Researcher: The target is a YolD-like family protein from Bacillota: MNDRGMMKWQPFASITEQSGAIYDLLNDLSKIEKPILDEWQHEENARKLLSAHLNEETIILTYYQKGQLHDQKGRVYKINEPYRYIMFNYLNSQCLKISFDNIIRVN

The starting design is a 64-residue minibinder: NPHRRRPLTAAARRRLERELNAVEDDGVAALNRPGPGALSDAERRRVKARMYARSDELLEELRQ

In silico complex, binder last:
Amino acid sequence: MNDRGMMKWQPFASITEQSGAIYDLLNDLSKIEKPILDEWQHEENARKLLSAHLNEETIILTYYQKGQLHDQKGRVYKINEPYRYIMFNYLNSQCLKISFDNIIRVN
Amino acid sequence: NPHRRRPLTAAARRRLERELNAVEDDGVAALNRPGPGALSDAERRRVKARMYARSDELLEELRQ
Repeated sequence: MNDRGMMKWQPFASITEQSGAIYDLLNDLSKIEKPILDEWQHEENARKLLSAHLNEETIILTYYQKGQLHDQKGRVYKINEPYRYIMFNYLNSQCLKISFDNIIRVN
Repeated sequence: NPHRRRPLTAAARRRLERELNAVEDDGVAALNRPGPGALSDAERRRVKARMYARSDELLEELRQ
């Protein structure tokens, strides 16, 4: 009796789960290497972050995360210099905690 | 400054560093929570204010 009921079910993993795994693989293949900045580029970014923080300016932050470059518009809320990260508030009230080493460009 | 009587011990510094990370990581997670658990604008302002006030205090203690 119950064997025929079991055959009517779809026992395979859902297409969504398989599509997710394929999507993850394609994302891995599209990842870029982290841009290498020299000391002058890091210093320029630090000066721009400090200026933007002090003047409460909205900037576009370019950062490297999970193998990709990201651009986000927002404000620098805090620069934690001894521990080398910033707290960055997005315009949509979300927040980013990101290391100096992953900040690529400040506009 | 009479509040700077002695430097932090290594254990005290590590405790403050752990608290700093917890305050900020918990605050960021709360601010970024999506969907039905998302905070209102007023709640986000309060969370940000509390998180940043506490993290500023901890950073000041770590500077000493």

Modeller: All structures and outcomes here are computed rather than measured, so real binding may differ.

Researcher: Binder K48, on helix 2, grazes target N89 and S93. Should I worry that K48I might wreck binding?

Modeller: Yes, binding is predicted to worsen, and the variant has no reliable placement on the target. A branched hydrocarbon may be a poor neighbour for those polar residues.

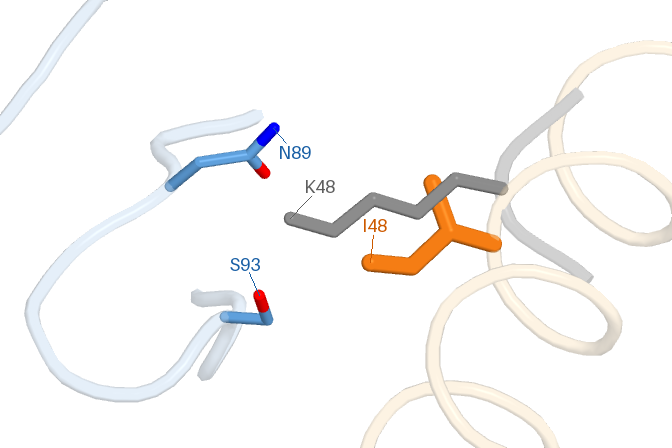
K48I beside target N89 and S93, with the old side chain gray, the new one orange and target residues blue. Only one of the repeated predictions is pictured each time, with dashes for its possible hydrogen bonds; the text follows the consensus of the predictions, so the two can differ.

Researcher: On helix 1, E17 hydrogen-bonds to target Y83. On helix 2, Y52 rests against target Y77 and M87 and hydrogen-bonds to N89. Is E17V/Y52L a stronger binder, a weaker one, or no change?

Modeller: A weaker binder is predicted, with its position uncertain. Leucine lacks tyrosine's ring and hydroxyl, which may matter, but this pair cannot tell us which replacement is responsible.

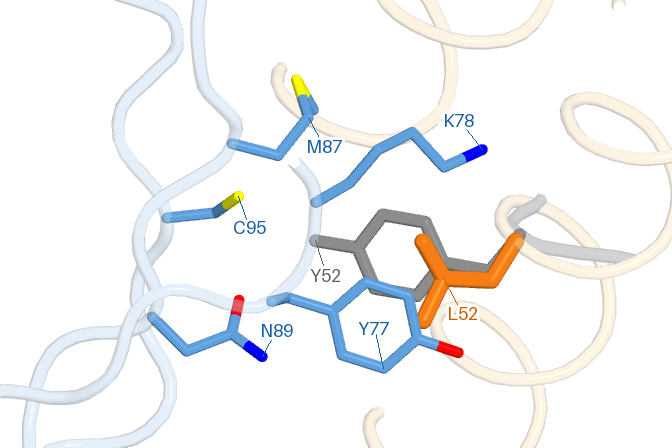
Y52L among target Y77, M87 and N89.

Researcher: L20 on helix 1 skims target N80 and Y85, while R44 on helix 2 leans on target S93. Say we engineer in L20Y/R44Q. Gain, loss, or no real change?

Modeller: A predicted loss, with no dependable contacts to inspect. Either the added bulk at 20 or the lost charge and reach at 44 could contribute.

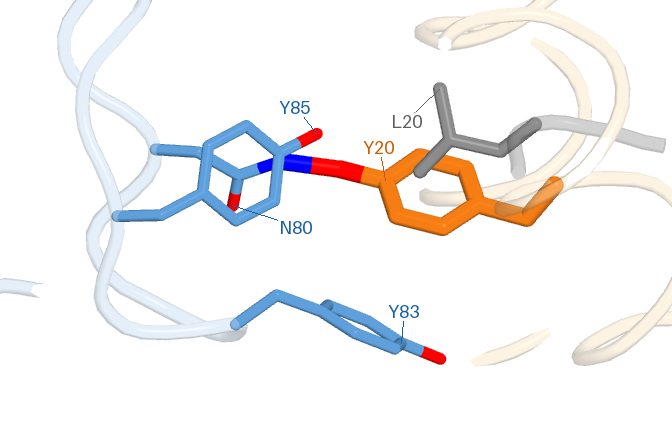
L20Y near target N80, Y83 and Y85.

Researcher: R45 on helix 2 has no consistent contact with the target. Should R45A concern me?

Modeller: No, it is expected to leave binding about the same. Alanine makes no steady contact either, so the long side chain looks dispensable. The starting design remains the template for further replacements.

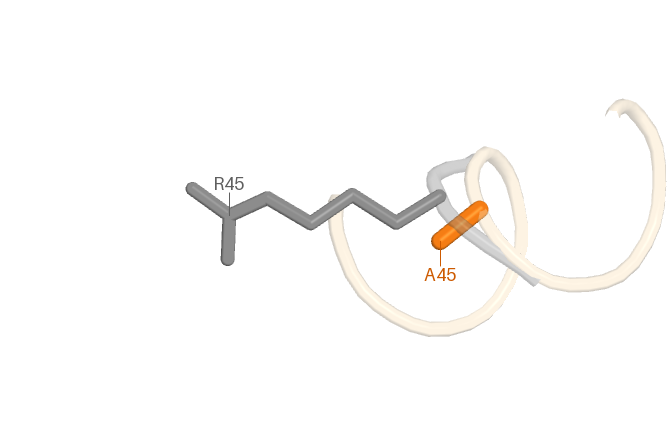
R45A, with no target residue close enough to draw.

Researcher: N32 on helix 1 lies against target Q94 and hydrogen-bonds to the backbone of C95. Sort N32Y: stronger, weaker, or unchanged.

Modeller: Weaker in the prediction, and no clear binding arrangement emerges. A large ring probably cannot stand in for a small amide so near the target backbone.

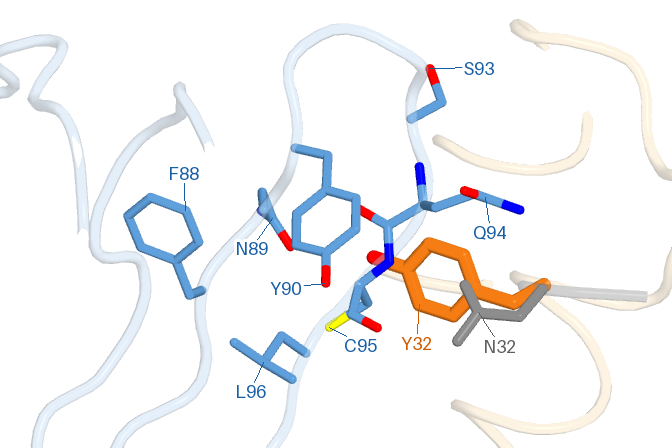
N32Y beside target Y90, Q94 and C95.

Researcher: Binder Y52 meets target Y77, M87 and N89, and D56, a turn further along, forms a salt bridge with target K78. Does Y52V/D56Q bring a gain, a loss, or neither?

Modeller: A computed loss, leaving the docking in doubt. The variant removes both an aromatic surface and a negative charge, and either could explain it.

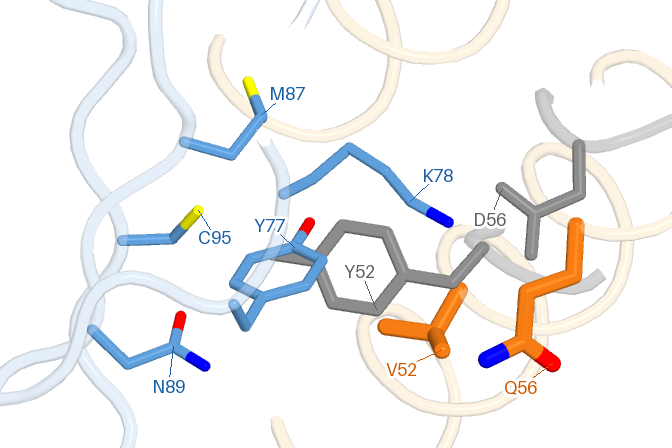
Y52V/D56Q facing target Y77, K78, M87 and N89.

Researcher: E24 on helix 1 sits against target Y85 and M87, hydrogen-bonds to Y85 and pairs with the charge of K97. Binder D56 pairs with target K78. Should I fear for binding with E24F/D56E?

Modeller: Yes, it is predicted to worsen greatly, with no trustworthy complex. Phenylalanine cannot supply E24's polar bonds, a plausible cause, though the longer acid at 56 may also contribute.

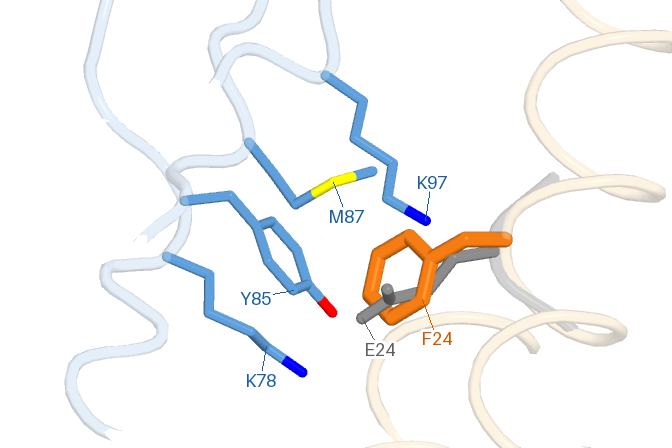
E24F among target K78, Y85, M87 and K97.

Researcher: Binder K48 brushes target N89 and S93, and L59, also on helix 2, contacts target K78, N80 and Y83. Which bin for K48E/L59I: stronger, weaker, or no change?

Modeller: Weaker, as modelled, and where it sits is unclear. The charge reversal at 48 cannot be separated from the altered branching at 59.

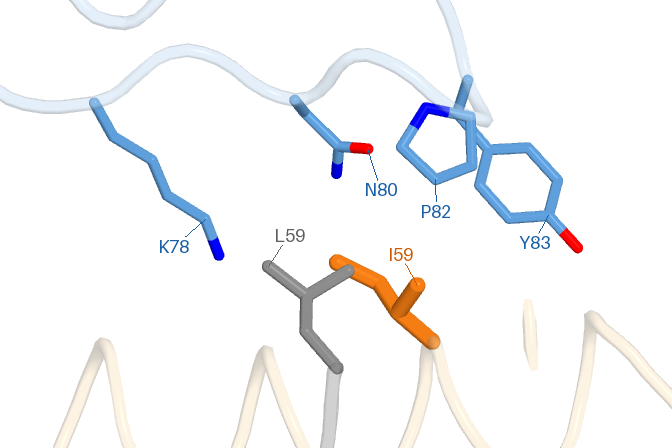
L59I near target K78, N80 and Y83.

Researcher: L31 on helix 1 only just reaches target S93, Q94 and C95. With L31F, is there a gain, a loss, or no real change?

Modeller: An expected loss, without a well-defined bound structure. The rigid ring may fit poorly here, though leucine's faint contacts explain little.

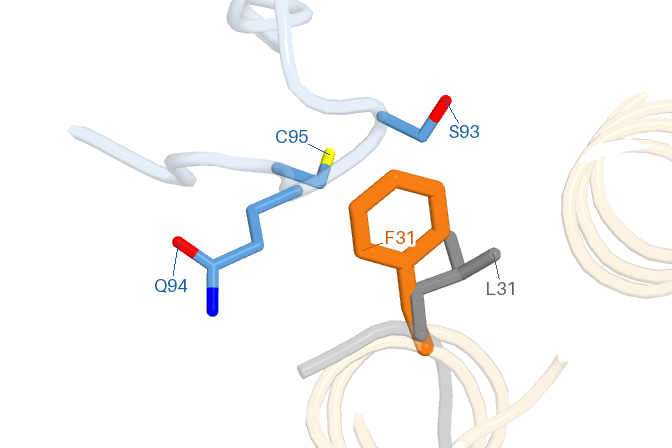
L31F alongside target S93, Q94 and C95.

Researcher: N21 on helix 1 lightly touches target K97. I'm worried N21E might spoil binding. Should I be?

Modeller: No, predicted binding stays about level. Glutamate also just grazes K97 and forms no salt bridge, which may be why the charge adds little. Binder R44 gains a hydrogen bond to the backbone of target N92, but the template stays as it is.

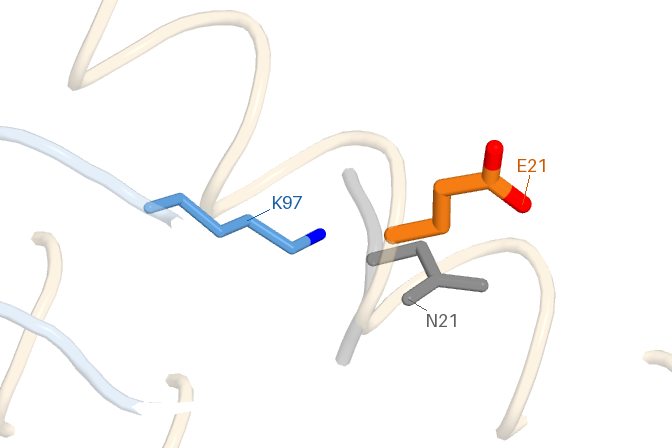
N21E next to target K97.

Researcher: Binder Y52 lies on target Y77 and M87 and hydrogen-bonds to N89. Would you class Y52W as stronger, weaker, or unchanged?

Modeller: Weaker by prediction, with no settled placement. Being aromatic is apparently not enough, since tryptophan is larger and lacks the hydroxyl.

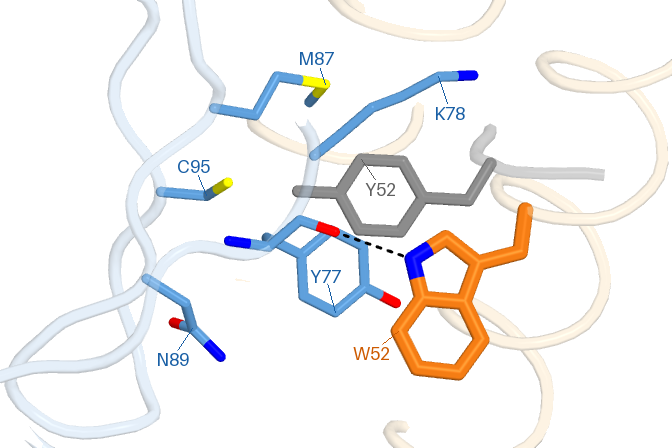
Y52W among target Y77, M87 and N89.

Researcher: Binder E17 both rests on target Y83 and hydrogen-bonds to it. Say we make E17V alone. Gain, loss, or no real change?

Modeller: A predicted gain, and this variant becomes the template. Valine gives up the hydrogen bond but stays against Y83, whose ring may prefer a nonpolar partner. Binder E24 gains a salt bridge to target K78, and binder K48 and Y52 settle against target N89, while binder L59 and L62 leave Y83. The result also points to Y52L as the likely problem in E17V/Y52L.

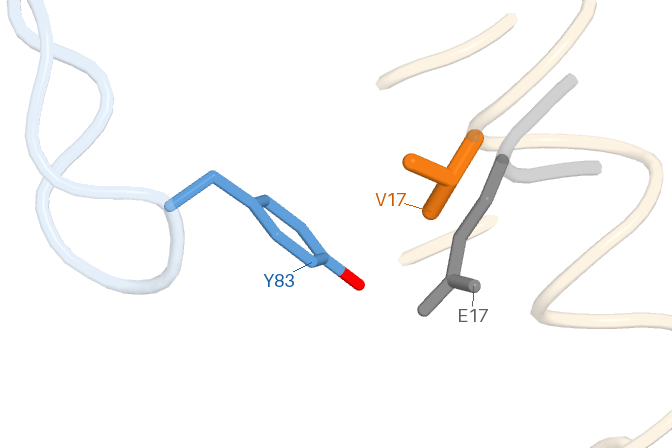
E17V beside target Y83.

Researcher: In this template, R44 lies along target S93 and Q94. Is R44K anything to worry about?

Modeller: Yes, binding is predicted to fall sharply, and the complex becomes uncertain. Lysine keeps the charge, so arginine's reach or its flat, hydrogen-bonding guanidinium group probably matters.

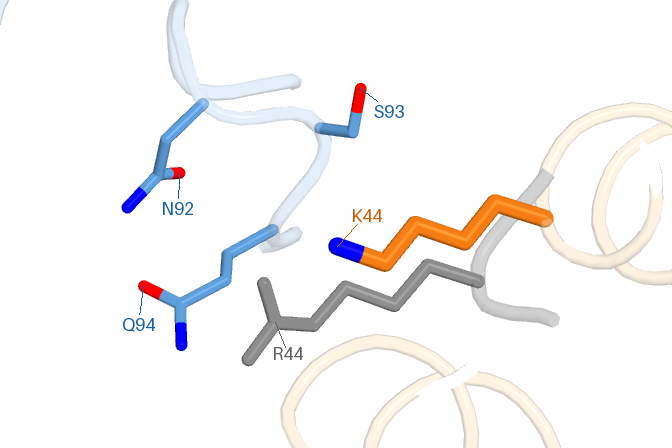
R44K near target N92, S93 and Q94.

Researcher: Binder R45 now skims target S93, and binder K48 rests on target N89 and S93. Sort R45A/K48R: stronger, weaker, or no change.

Modeller: Much stronger in the prediction, and both replacements join the template. A45 still skims S93. R48 keeps lysine's contacts, reaches target C95 and hydrogen-bonds to the backbone of Q94, while binder N32 gains a hydrogen bond to target Y90. R45A alone is neutral in the starting design, so arginine's added contacts are the likelier cause, though no variant isolates K48R.

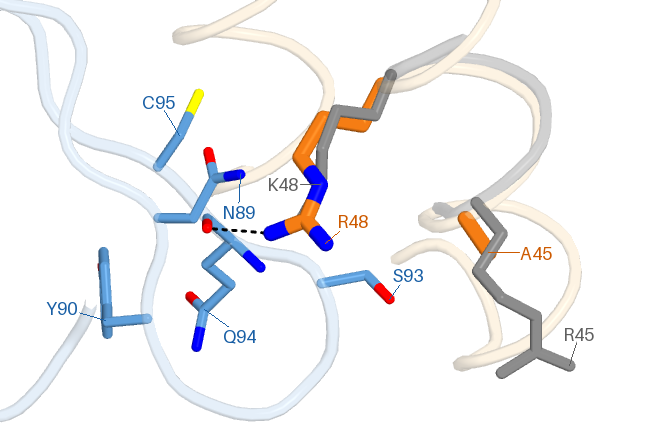
R45A/K48R with target N89, S93, Q94 and C95.

Researcher: Binder L31 grazes target S93, Q94 and C95, while binder Y52 covers target Y77, M87 and N89, hydrogen-bonding to the last. Is L31T/Y52I a gain, a loss, or neither?

Modeller: A large predicted loss. T31 contacts target C95 and hydrogen-bonds to its backbone, but I52 retains only Y77. Binder R48 trades its hydrogen bond to target Q94 for one to N89, and binder N32 loses its bond to target Y90. The new contacts seemingly cannot offset those given up.

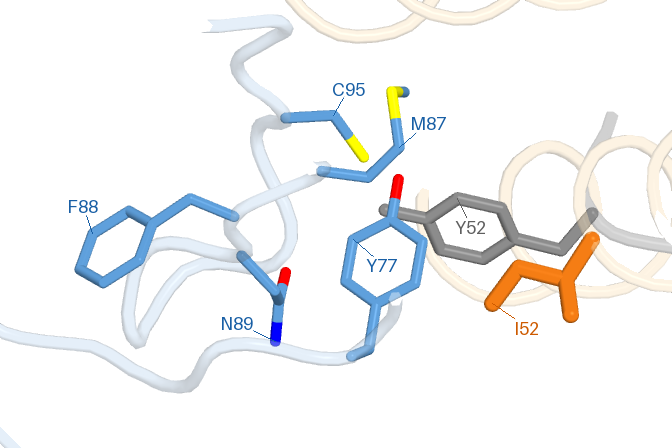
Y52I facing target Y77, M87 and N89.

Researcher: Binder R44 leans on target S93, and binder Y52 on target Y77, M87 and N89. Should I be uneasy about R44Q/Y52W?

Modeller: Yes, far weaker binding is expected, with no reliable docking. Y52W is unfavorable alone in the starting design, and R44K suggests that arginine matters at 44, so both replacements may contribute.

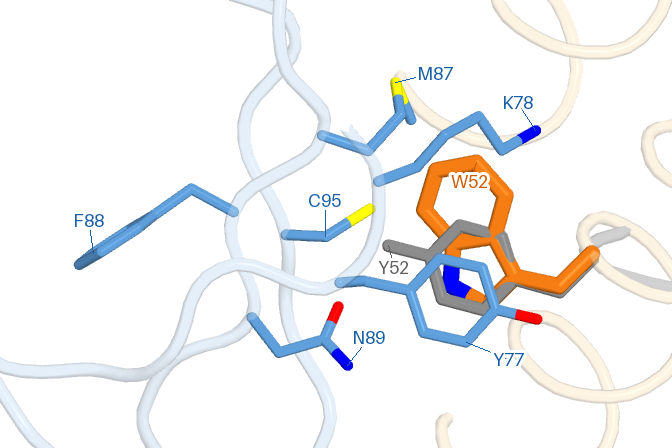
Y52W near target Y77, M87, F88 and N89.

Researcher: Binder L59 now rests only against target K78. Suppose we introduce L59D. Gain, loss, or no real change?

Modeller: A computed gain, carried into the template. Aspartate forms a salt bridge with K78, and an acid plausibly suits that lysine better than a hydrocarbon does. The gain comes even though binder S55 loses its hydrogen bond to K78, binder N32 loses its bond to target Y90, and binder R44 lifts off target S93.

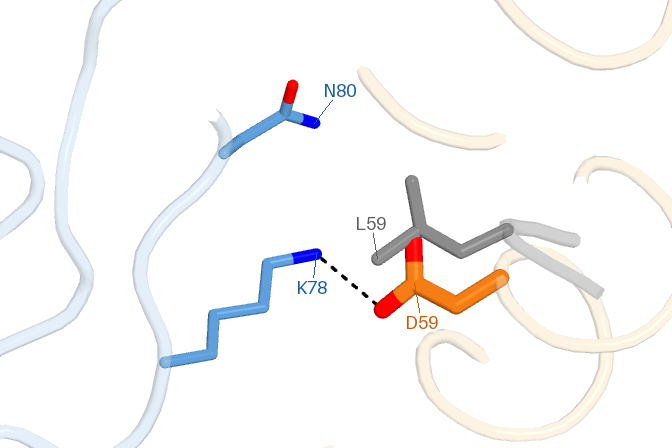
L59D beside target K78 and N80.

Researcher: Binder N32 is left just brushing target Y90 and C95. Where does N32L fall: stronger, weaker, or unchanged?

Modeller: Much weaker, as modelled, and the binder cannot be placed with any assurance. Such light contacts do not explain so large a drop. Together with N32Y, it suggests a preference for a small polar side chain here.

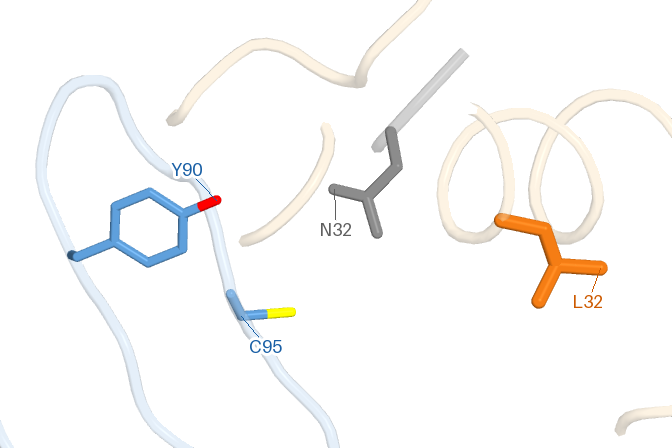
N32L near target Y90 and C95.

Researcher: Binder Y52 still spans target Y77, M87 and N89, with a hydrogen bond to N89. Should I worry about Y52I by itself?

Modeller: Yes, binding is predicted to worsen greatly. Isoleucine holds only Y77. Binder V28, R44 and R48 pick up contacts elsewhere, but R48 comes away from target C95, and binder D56 from target Y77. Tyrosine's ring and hydroxyl probably serve this patch together, which fits every replacement tried at 52.

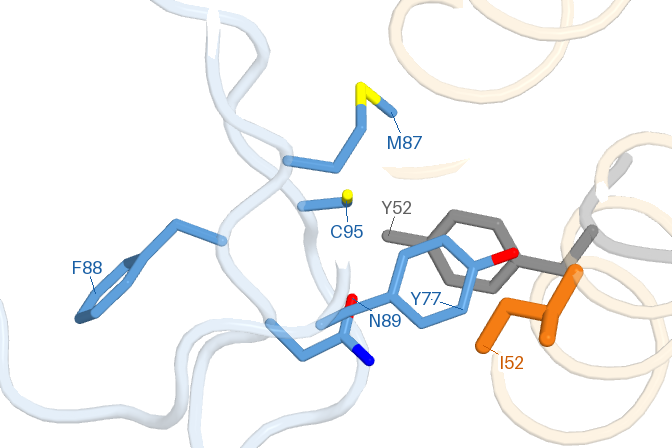
Y52I among target Y77, M87 and N89.

Researcher: Which design is best overall?

Modeller: The one carrying E17V/R45A/K48R/L59D, predicted to bind far better than the start and with a confidently modelled interface: NPHRRRPLTAAARRRLVRELNAVEDDGVAALNRPGPGALSDAERARVRARMYARSDELDEELRQ

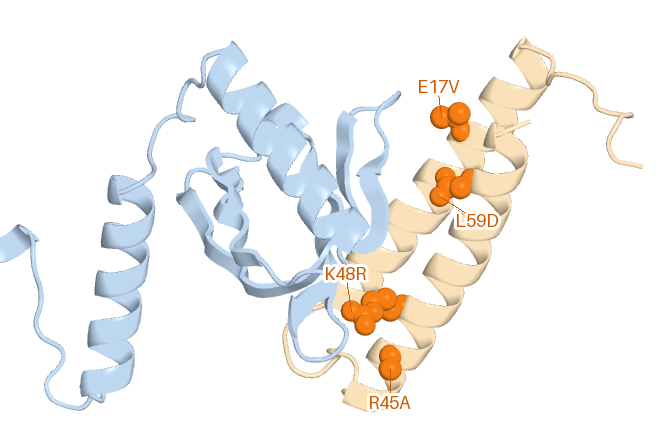
The final complex, with the target pale blue, the binder pale orange and the side chains of E17V/R45A/K48R/L59D as orange spheres.

Researcher: What does this target want from a binder?

Modeller: The predictions favor acids facing the two lysines on the target's strands. Binder E24 bridges target K78 and K97 and hydrogen-bonds to Y85, while binder D25 pairs with K97 and binder D59 with K78. For the target's aromatic and nonpolar surface, they favor binder V17 against Y83 and binder Y52 across Y77 and M87, with its hydrogen bond to N89. Binder M51 and D56 add contacts to that patch. Arginines are favored at binder positions 44 and 48, where they hydrogen-bond to the target backbone at N92 and Q94.

The predictions argue against replacing binder Y52, even with tryptophan, and against lysine at 44, isoleucine at 48, phenylalanine at 31, and leucine or tyrosine at 32, where the small polar asparagine is preferred. Position 45 tolerates alanine.